# Editing an antibody Fv against ZapA

Our starting design was an antibody Fv lying across a helical surface of the cell division protein ZapA, from Bacteroidales. Every structure here was computed, and every effect on binding was a prediction from the modeled interface, not a measurement.

Here is the target: MNDKLKINLIIAGSSHTLFIKPEEEELIRKAAKLIEIKLANYTGRLGADKTKTQQDFLSMTALELSYAYLKMKESRDVDMLAQSIKELDEDLGGYLKND

And here is the starting Fv: VH: QVQLQQSGAELVRAGSSVKMSCKASGYTFTDYDMNWVKQRPGQGLEWIGYIDPDSGSTSYNEKFKGKTTLTVDRSSSTAYMQLRSLTSEDAAVYFCARGGPRPFVWSTSRFASWGQGTTLTVSS VL: DIQMTQTTSSLSASLGDRVTISCRASQDVFYDLNWYQQKPDGTVKLLIYYAIFLHSGVPSRFSGSGSGTDYSLTISNLEHEDIATYFCQQNLSLSPTFGGGTKLEIK

Computed backbone of the complex, before any changes:
Amino acid sequence: MNDKLKINLIIAGSSHTLFIKPEEEELIRKAAKLIEIKLANYTGRLGADKTKTQQDFLSMTALELSYAYLKMKESRDVDMLAQSIKELDEDLGGYLKND
Amino acid sequence: QVQLQQSGAELVRAGSSVKMSCKASGYTFTDYDMNWVKQRPGQGLEWIGYIDPDSGSTSYNEKFKGKTTLTVDRSSSTAYMQLRSLTSEDAAVYFCARGGPRPFVWSTSRFASWGQGTTLTVSS
Amino acid sequence: DIQMTQTTSSLSASLGDRVTISCRASQDVFYDLNWYQQKPDGTVKLLIYYAIFLHSGVPSRFSGSGSGTDYSLTISNLEHEDIATYFCQQNLSLSPTFGGGTKLEIK
Repeated sequence: MNDKLKINLIIAGSSHTLFIKPEEEELIRKAAKLIEIKLANYTGRLGADKTKTQQDFLSMTALELSYAYLKMKESRDVDMLAQSIKELDEDLGGYLKND
Repeated sequence: QVQLQQSGAELVRAGSSVKMSCKASGYTFTDYDMNWVKQRPGQGLEWIGYIDPDSGSTSYNEKFKGKTTLTVDRSSSTAYMQLRSLTSEDAAVYFCARGGPRPFVWSTSRFASWGQGTTLTVSS
Repeated sequence: DIQMTQTTSSLSASLGDRVTISCRASQDVFYDLNWYQQKPDGTVKLLIYYAIFLHSGVPSRFSGSGSGTDYSLTISNLEHEDIATYFCQQNLSLSPTFGGGTKLEIK
């Protein structure tokens, strides 16, 4: 059975062809939409500066989304460690208790 | 220490205009957009627009275009909002609010500092 | 415009309680959502930005959660100073919009 779906995405005026699992289509289309929204925001807020190009706005879009990803990942990693310490403390009868 | 000090309460006749101020201190005034927000009594918050104090460039919520003019005086680090053709619907508390630093659009509508508000009452 | 809805307009709770305030957006806002506190004297403060990050100086009993169109503000171990109205605000578009607010009272 062929599980691949061919889709076309327009991002920053460029067409991109992808072959994806059908169950991933919604998330991939949302990701493309998010890029377009952020690009439009940078273009709208900073477009009057004639020293800036579309490449600058795409770079700022990528920086924003990457920063958000890394910051969320950092937050998740701290939460996982805190839960592991709590589970170890309970196993050892409260030896490592902290509030 | 960031502070936004707004001008005092206003009582103004319907059909006339009012101009209120927001004096900024504790930061570089020209590095941050100044935003304005409306709150009618017992109501939520409504974004009016912003001004870039460095260039004088403005952006308005469509609902407030024609009603509102935003300006700045860089020498006194003061932002101004003028409302024209006042009606009872303009009676509200008006806040100035500073966003984040300008090249970072992701922070521009993160209003970390707010003025105390200016109450506008409109009389017949 | 992206519409922000807080269906609970007022909420009562006891000191020490855990309270959750909900916010729904008319479309996916991709975590680009802030929470504000307005005290009874009218003072407004930022609590949470990007749905989950605590603003500097805000007590850790405040936390944000959610995704897509549905977001929440949680206050654990409720204190007297938490008497306020709470607003969500989308930051996804260049024209930010606010929820209608949820007034929190302590019994």

Numbering is sequential along each chain, with no antibody scheme. Binder residues carry VH or VL, and bare residue names belong to ZapA.

VH D33, VH Y50 and VH T108 gathered around the target's R45, while CDR-H3 laid VH V105 against N41, Y42, R45 and L46, and VH W106 against E64. The light chain made salt bridges to K30 and K38 and covered the hydrophobic L34, I37, A68 and M72. Each mutant was made from, and compared with, the best design so far, which I'll call the reference.

## VH P103I + VH V105G

Let's begin in CDR-H3, where VH P103 grazed Y42, L46 and M60, and VH V105 rested on N41, Y42, R45 and L46. When isoleucine and glycine were modeled in their places, the complex was essentially unaffected, so the reference stood. Neither new residue held a lasting contact, though VH Y50 gained a hydrogen bond to R45. Perhaps that compensated, or perhaps the valine side chain mattered little.

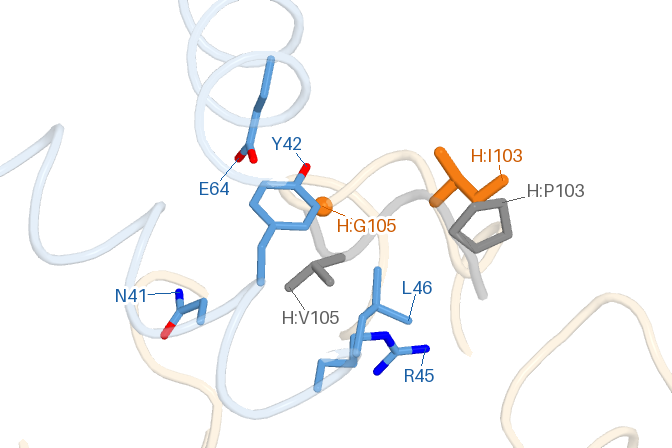
VH V105G + VH P103I near N41, Y42, R45, L46 and E64, with old side chains gray, new ones orange and target residues blue. Throughout, dashed lines are the polar contacts of just the one model drawn; the text follows the consensus of the predictions, so the two can differ.

## VH P103G

This mutant changed only that lightly touching proline, to flexible glycine. Following the edit, ZapA was predicted to be bound about as well as by the reference, which we kept. The glycine found no steady partner and the pose shifted, taking VH V105 off L46 and VL Y50 off A68 and M72. The contacts don't explain why those losses were tolerated.

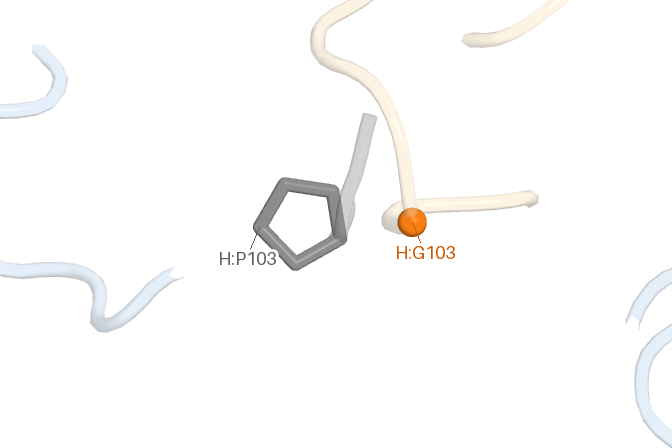
VH P103G, with the old binder laid onto the new pose and no target residue close enough to draw.

## VL D28T

Over in CDR-L1, VL D28 formed a salt bridge with K30. What swapping it for threonine did, basically, was reduce predicted binding, and the edit was dropped. Threonine made no consistent contact, and the Fv sat differently. A neutral side chain cannot replace a charge pair, and this pair probably helped position the light chain.

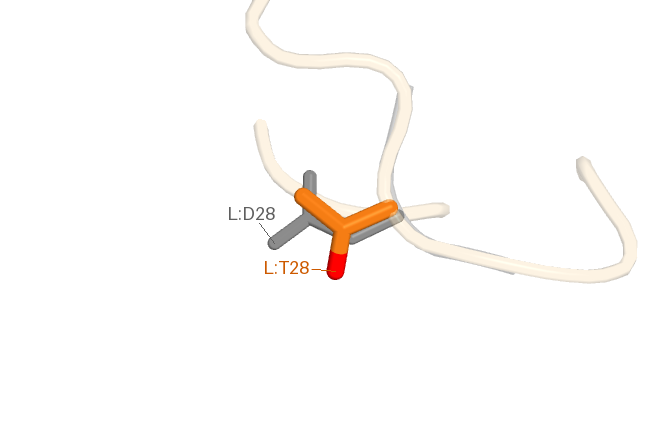
VL D28T, with the old binder overlaid on the new pose and no target residue within drawing range.

## VL F30L + VL F53W + VL S93P

Here each light-chain loop took an edit. VL F30 had lain against K30 and L34, VL F53 against K71 and M72, and VL S93 had just brushed N41. When the three were modeled together, the complex was severely destabilized, and we kept none. The Fv could not be placed reliably, leaving no contacts to interpret. A lost ring, a larger ring or a stiffened backbone could each have contributed.

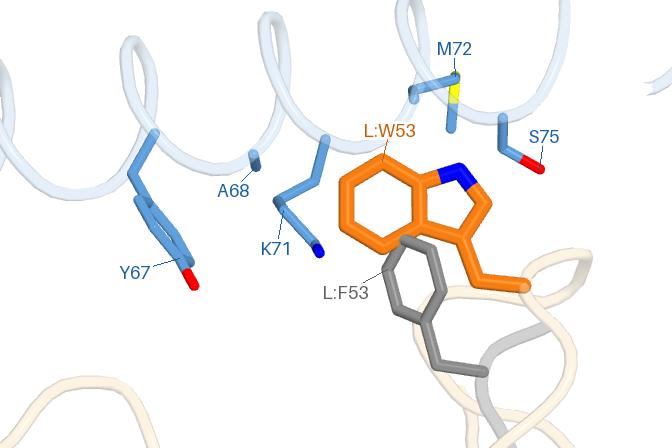
VL F53W with target residues Y67, A68, K71, M72 and S75.

## VH Y50F + VH V105I + VL F30E

These edits removed a hydroxyl beside R45, enlarged the valine lying on N41, Y42, R45 and L46, and replaced the ring over K30 and L34 with an acid. Following them, ZapA was expected to be bound far worse than by the reference, which stayed. Again there was no trustworthy pose. This mutant and the previous one both lost VL F30, which makes that loss a suspect, but neither isolated it.

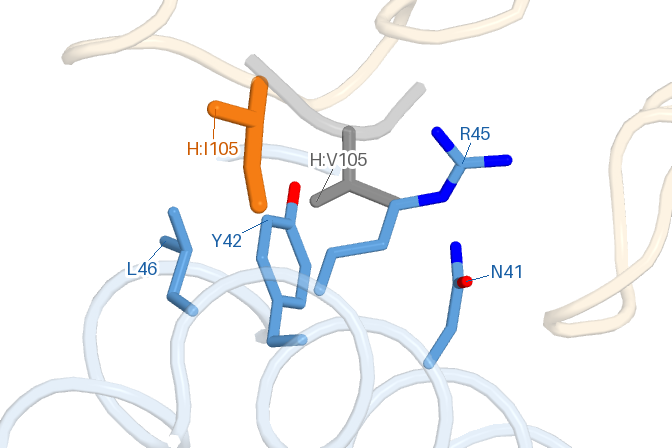
VH V105I with target residues N41, Y42, R45 and L46.

## VH W106G + VL S93W

Now one tryptophan went out and another came in: VH W106 had leaned on E64, while VL S93 had scarcely reached N41. What this pair did was boost predicted binding, and it became the reference.

The glycine only skimmed K38 and E64, and VL W93 settled on I37. VH F104 gained packing against L63 and E64, and VH D52 formed a salt bridge with R45, although VH V105 left L46. Removing bulk may have let CDR-H3 settle differently, but we can't divide the credit.

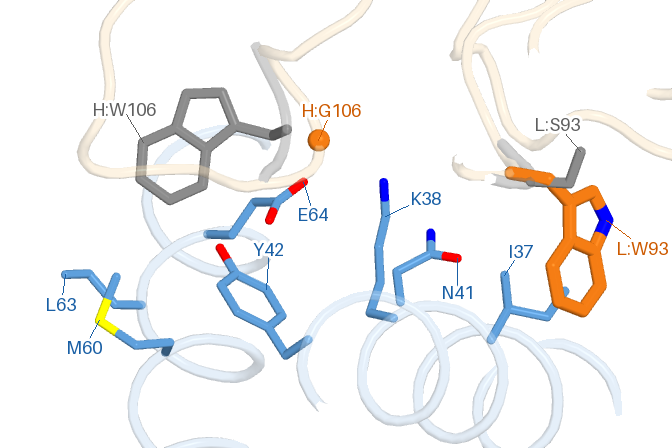
VH W106G + VL S93W among I37, K38, N41, Y42, M60, L63 and E64.

## VH G100P + VH G106W + VL W93S

This mutant put proline at VH G100, which had no regular target contact, and reversed the edits beside E64 and I37. When it was modeled, the complex was destabilized, so the reference held. The restored tryptophan touched L63, E64 and Y67, but VH F104 lost L63 and E64, the VH D52 salt bridge went, and the serine merely brushed N41. The two CDR-H3 rings may compete for one patch, though the other edits cloud that reading.

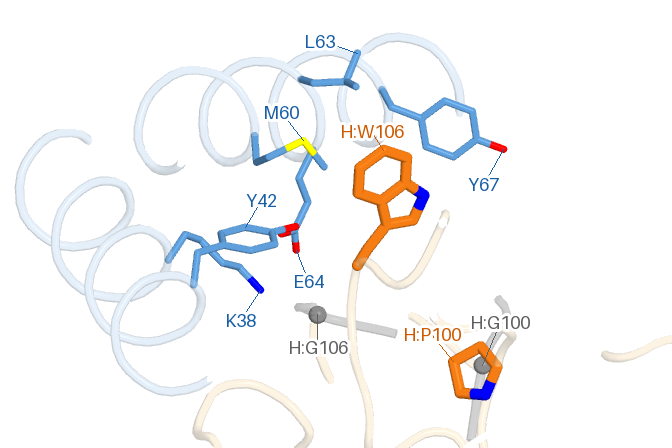
VH G106W + VH G100P with K38, Y42, M60, L63, E64 and Y67.

## VL W93L

Next, the CDR-L3 tryptophan resting on I37 became leucine. Following this single edit, ZapA was predicted to be bound better than by the reference, and the mutant took over that role. Leucine touched I37 and N41 only lightly, while its neighbor VL L94 gained packing on G44. Notice that the edited residue itself touched less. Its smaller size plausibly let the loop sit more comfortably against the helix.

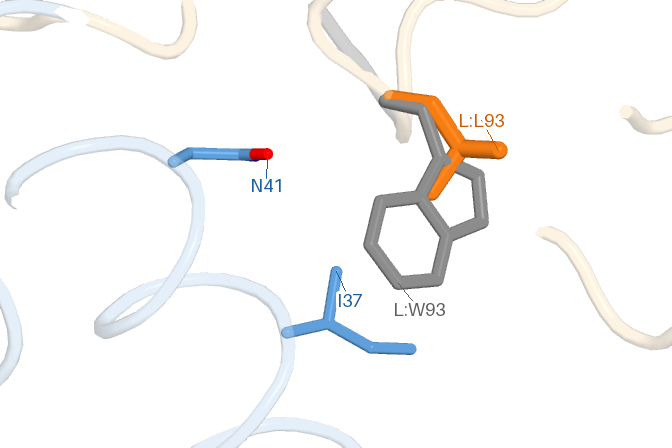
VL W93L beside target residues I37 and N41.

## VH V105L

In this reference, VH V105 contacted N41, Y42, R45 and L46, with a backbone hydrogen bond to Y42. What leucine did there, basically, was leave predicted binding as it was, so valine stayed. Leucine kept the hydrogen bond and most of the packing, but missed L46, and VL L94 came off G44. The exact shape of this side chain seemed unimportant.

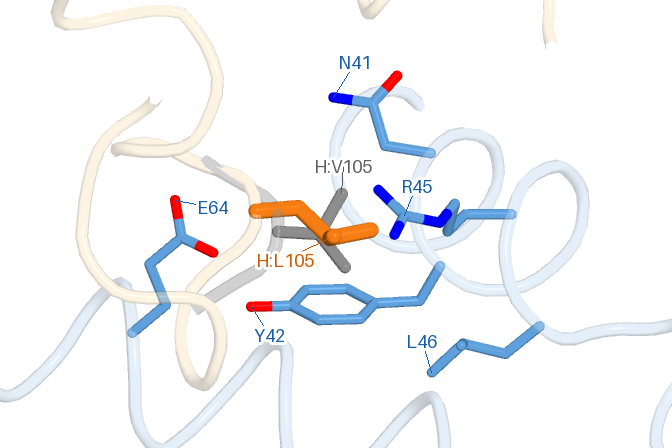
VH V105L with target residues N41, Y42, R45, L46 and E64.

## VL Y50F

In CDR-L2, VL Y50 covered A68 and M72, and this edit removed its hydroxyl. When it was modeled, the complex was about as stable as before, and we retained tyrosine. Phenylalanine covered the same residues. Both are nonpolar, so the ring was presumably all that patch needed.

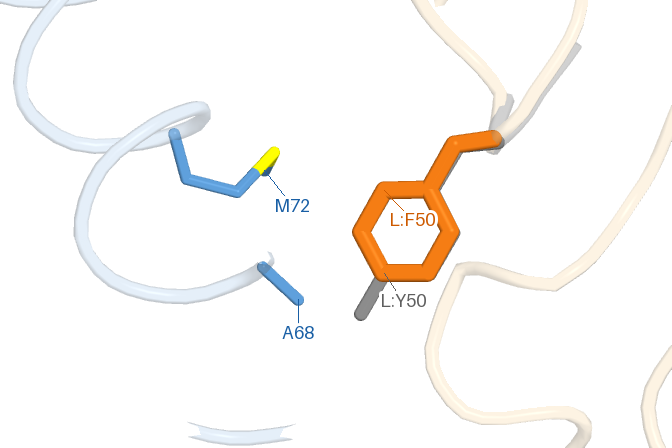
VL Y50F beside target residues A68 and M72.

## VH P103F + VH V105P

Back in CDR-H3, phenylalanine replaced the proline grazing Y42 and M60, and proline replaced the valine that lay along the helix and hydrogen-bonded to Y42. Following these edits, ZapA was expected to be bound worse than by the reference, and both were discarded.

VH F103 held no contact, VH P105 only skimmed Y42 and M60, and VH F104 lost M60. The backbone hydrogen bond disappeared too. Proline restricts the backbone and lacks an amide hydrogen, which could explain trouble where glycine and leucine were tolerated, though the phenylalanine may share the blame.

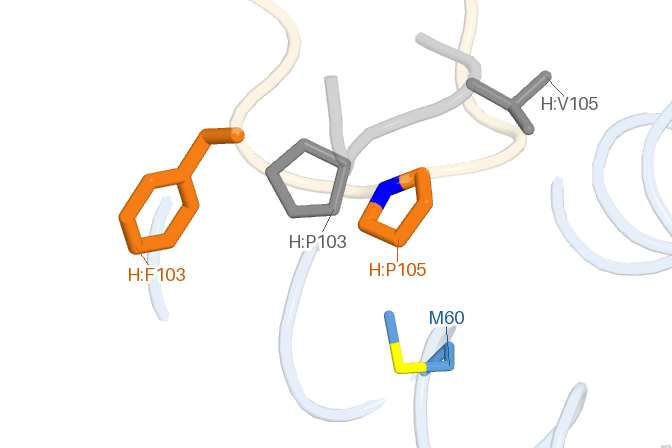
VH V105P + VH P103F near M60, with the old binder laid onto the new pose.

## VL F53L

VL F53, in CDR-L2, lay against K71 and M72. What trimming it to leucine did was leave computed binding roughly unchanged, and the reference kept its ring. Leucine held on to K71 but not M72. Other light-chain residues also covered that methionine, which may have made this contact dispensable.

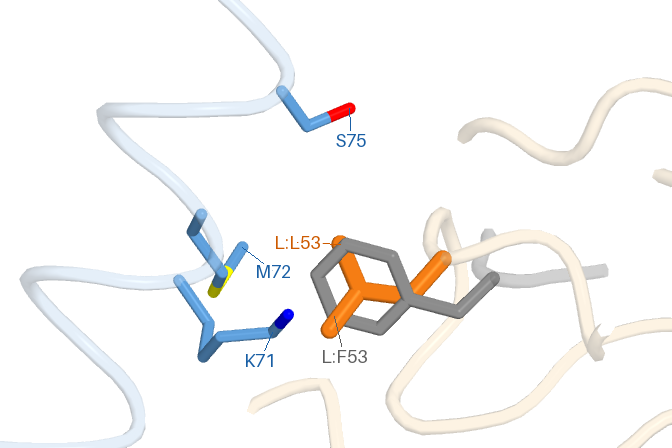
VL F53L beside target residues K71, M72 and S75.

## VH P103I + VH V105L + VL D32Y

Two familiar edits returned, at the proline near Y42 and M60 and the valine along N41 to L46. With them, tyrosine replaced VL D32, the CDR-L1 salt-bridge partner of K38. When this combination was modeled, the complex was stabilized, and all three edits entered the reference.

VL Y32 packed against K38 and E64 and hydrogen-bonded to E64. VH L105 made backbone hydrogen bonds to both Y42 and E64, VH I103 stayed peripheral, and VL L94 lost R45. In the starting design the aspartate had sat near the similarly charged E64, so a neutral hydrogen-bond donor may suit this spot better. Still, the tyrosine was never tested alone, and the gain belongs to the combination.

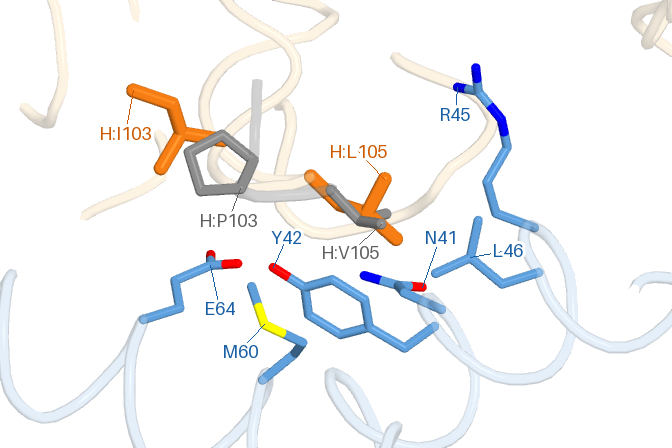
VH V105L + VH P103I among N41, Y42, R45, L46, M60 and E64.

## VH G106Q + VL Y50I + VL L92N

Before these edits, VH G106 made a backbone hydrogen bond to E64, VL Y50 covered A68 and M72, and VL L92 rested on I37 with a backbone bond to N41. Following them, ZapA was predicted to be bound far worse than by the reference, so none was carried forward.

The glutamine lay against E64 without that hydrogen bond, the isoleucine hardly reached M72, the asparagine left I37, and VL Y32 lost its packing on E64. New polar links appeared: VL N92 to K38, VL L94 to N41, and VH D52 to R45. Apparently they could not make up for what was lost.

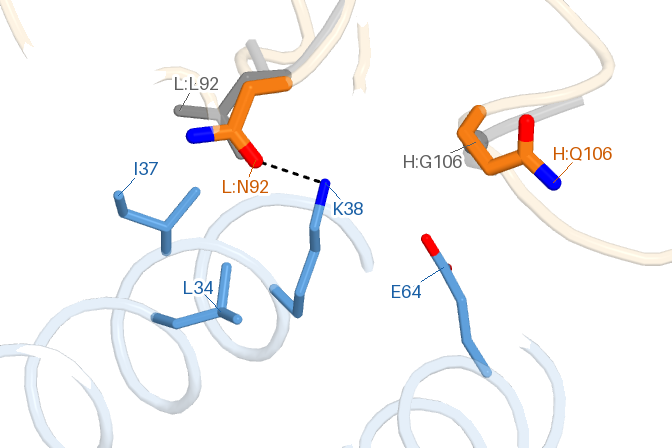
VL L92N + VH G106Q with L34, I37, K38 and E64.

## VH L105M

VH L105 lay on N41, Y42 and R45, with backbone bonds to Y42 and E64. What methionine did in its place, basically, was leave predicted binding where it stood, so leucine remained. All those contacts survived, while VH D52 gained a salt bridge to R45 and VL Y32 lost packing on E64. Once more, the backbone here seemed to matter more than the side chain.

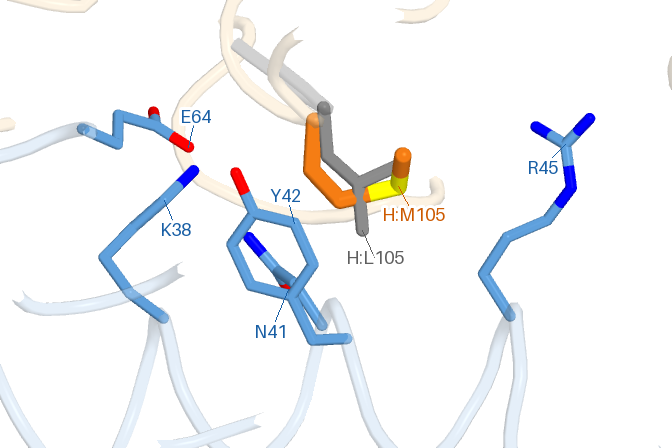
VH L105M with target residues K38, N41, Y42, R45 and E64.

## VH Y50E + VL L94H

VH Y50, in CDR-H2, both lay against R45 and hydrogen-bonded to it, while VL L94 covered N41 and G44. When glutamate and histidine were modeled there, the complex was destabilized, and the reference stood. The glutamate formed a salt bridge with R45, and the histidine packed against R45 instead of N41 and G44. With VH D33 already pairing with that arginine, another charge may have been worth less than the lost packing, though either edit could be responsible.

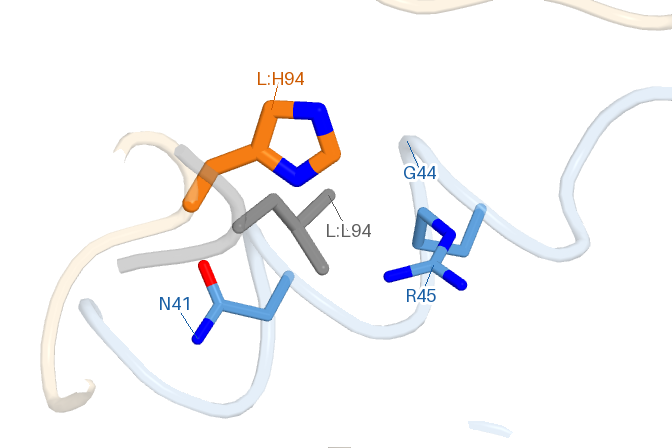
VL L94H beside target residues N41, G44 and R45.

## What ZapA wants from a binder

The best design overall carried VH P103I + VH V105L + VH W106G + VL D32Y + VL S93L. It was predicted to bind far better than the start, with a confidently modeled interface.

Here is its sequence: VH: QVQLQQSGAELVRAGSSVKMSCKASGYTFTDYDMNWVKQRPGQGLEWIGYIDPDSGSTSYNEKFKGKTTLTVDRSSSTAYMQLRSLTSEDAAVYFCARGGPRIFLGSTSRFASWGQGTTLTVSS VL: DIQMTQTTSSLSASLGDRVTISCRASQDVFYYLNWYQQKPDGTVKLLIYYAIFLHSGVPSRFSGSGSGTDYSLTISNLEHEDIATYFCQQNLLLSPTFGGGTKLEIK

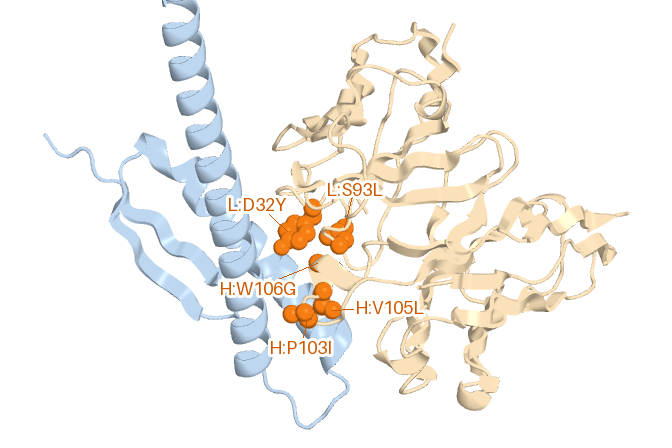
The whole final complex, with ZapA pale blue, the Fv pale orange and side chains that differ from the start as orange spheres.

So what did the predictions favor? On the heavy chain, they favored meeting R45 with an acid at VH 33 and a tyrosine at VH 50. In CDR-H3, they favored a ring at VH 104 across M60, L63, E64 and Y67, with glycine at VH 106 and backbone hydrogen bonds to Y42 and E64. Valine, leucine or methionine served at VH 105.

On the light chain, the favored design had an acid at VL 28 for K30, a ring at VL 30 over L34, and tyrosine at VL 32 between K38 and E64. Leucines at VL 92 to 94 followed the helix from I37 to G44. Either tyrosine or phenylalanine at VL 50 covered A68 and M72, and VL 53 tolerated leucine.

The predictions argued against threonine in place of the VL 28 acid, and preferred leucine to tryptophan at VL 93. Less certainly, since these edits came in groups, they disfavored losing the VL 30 ring, proline at VH 105, bulk at VH 106, and trading hydrophobic packing for extra polar contacts.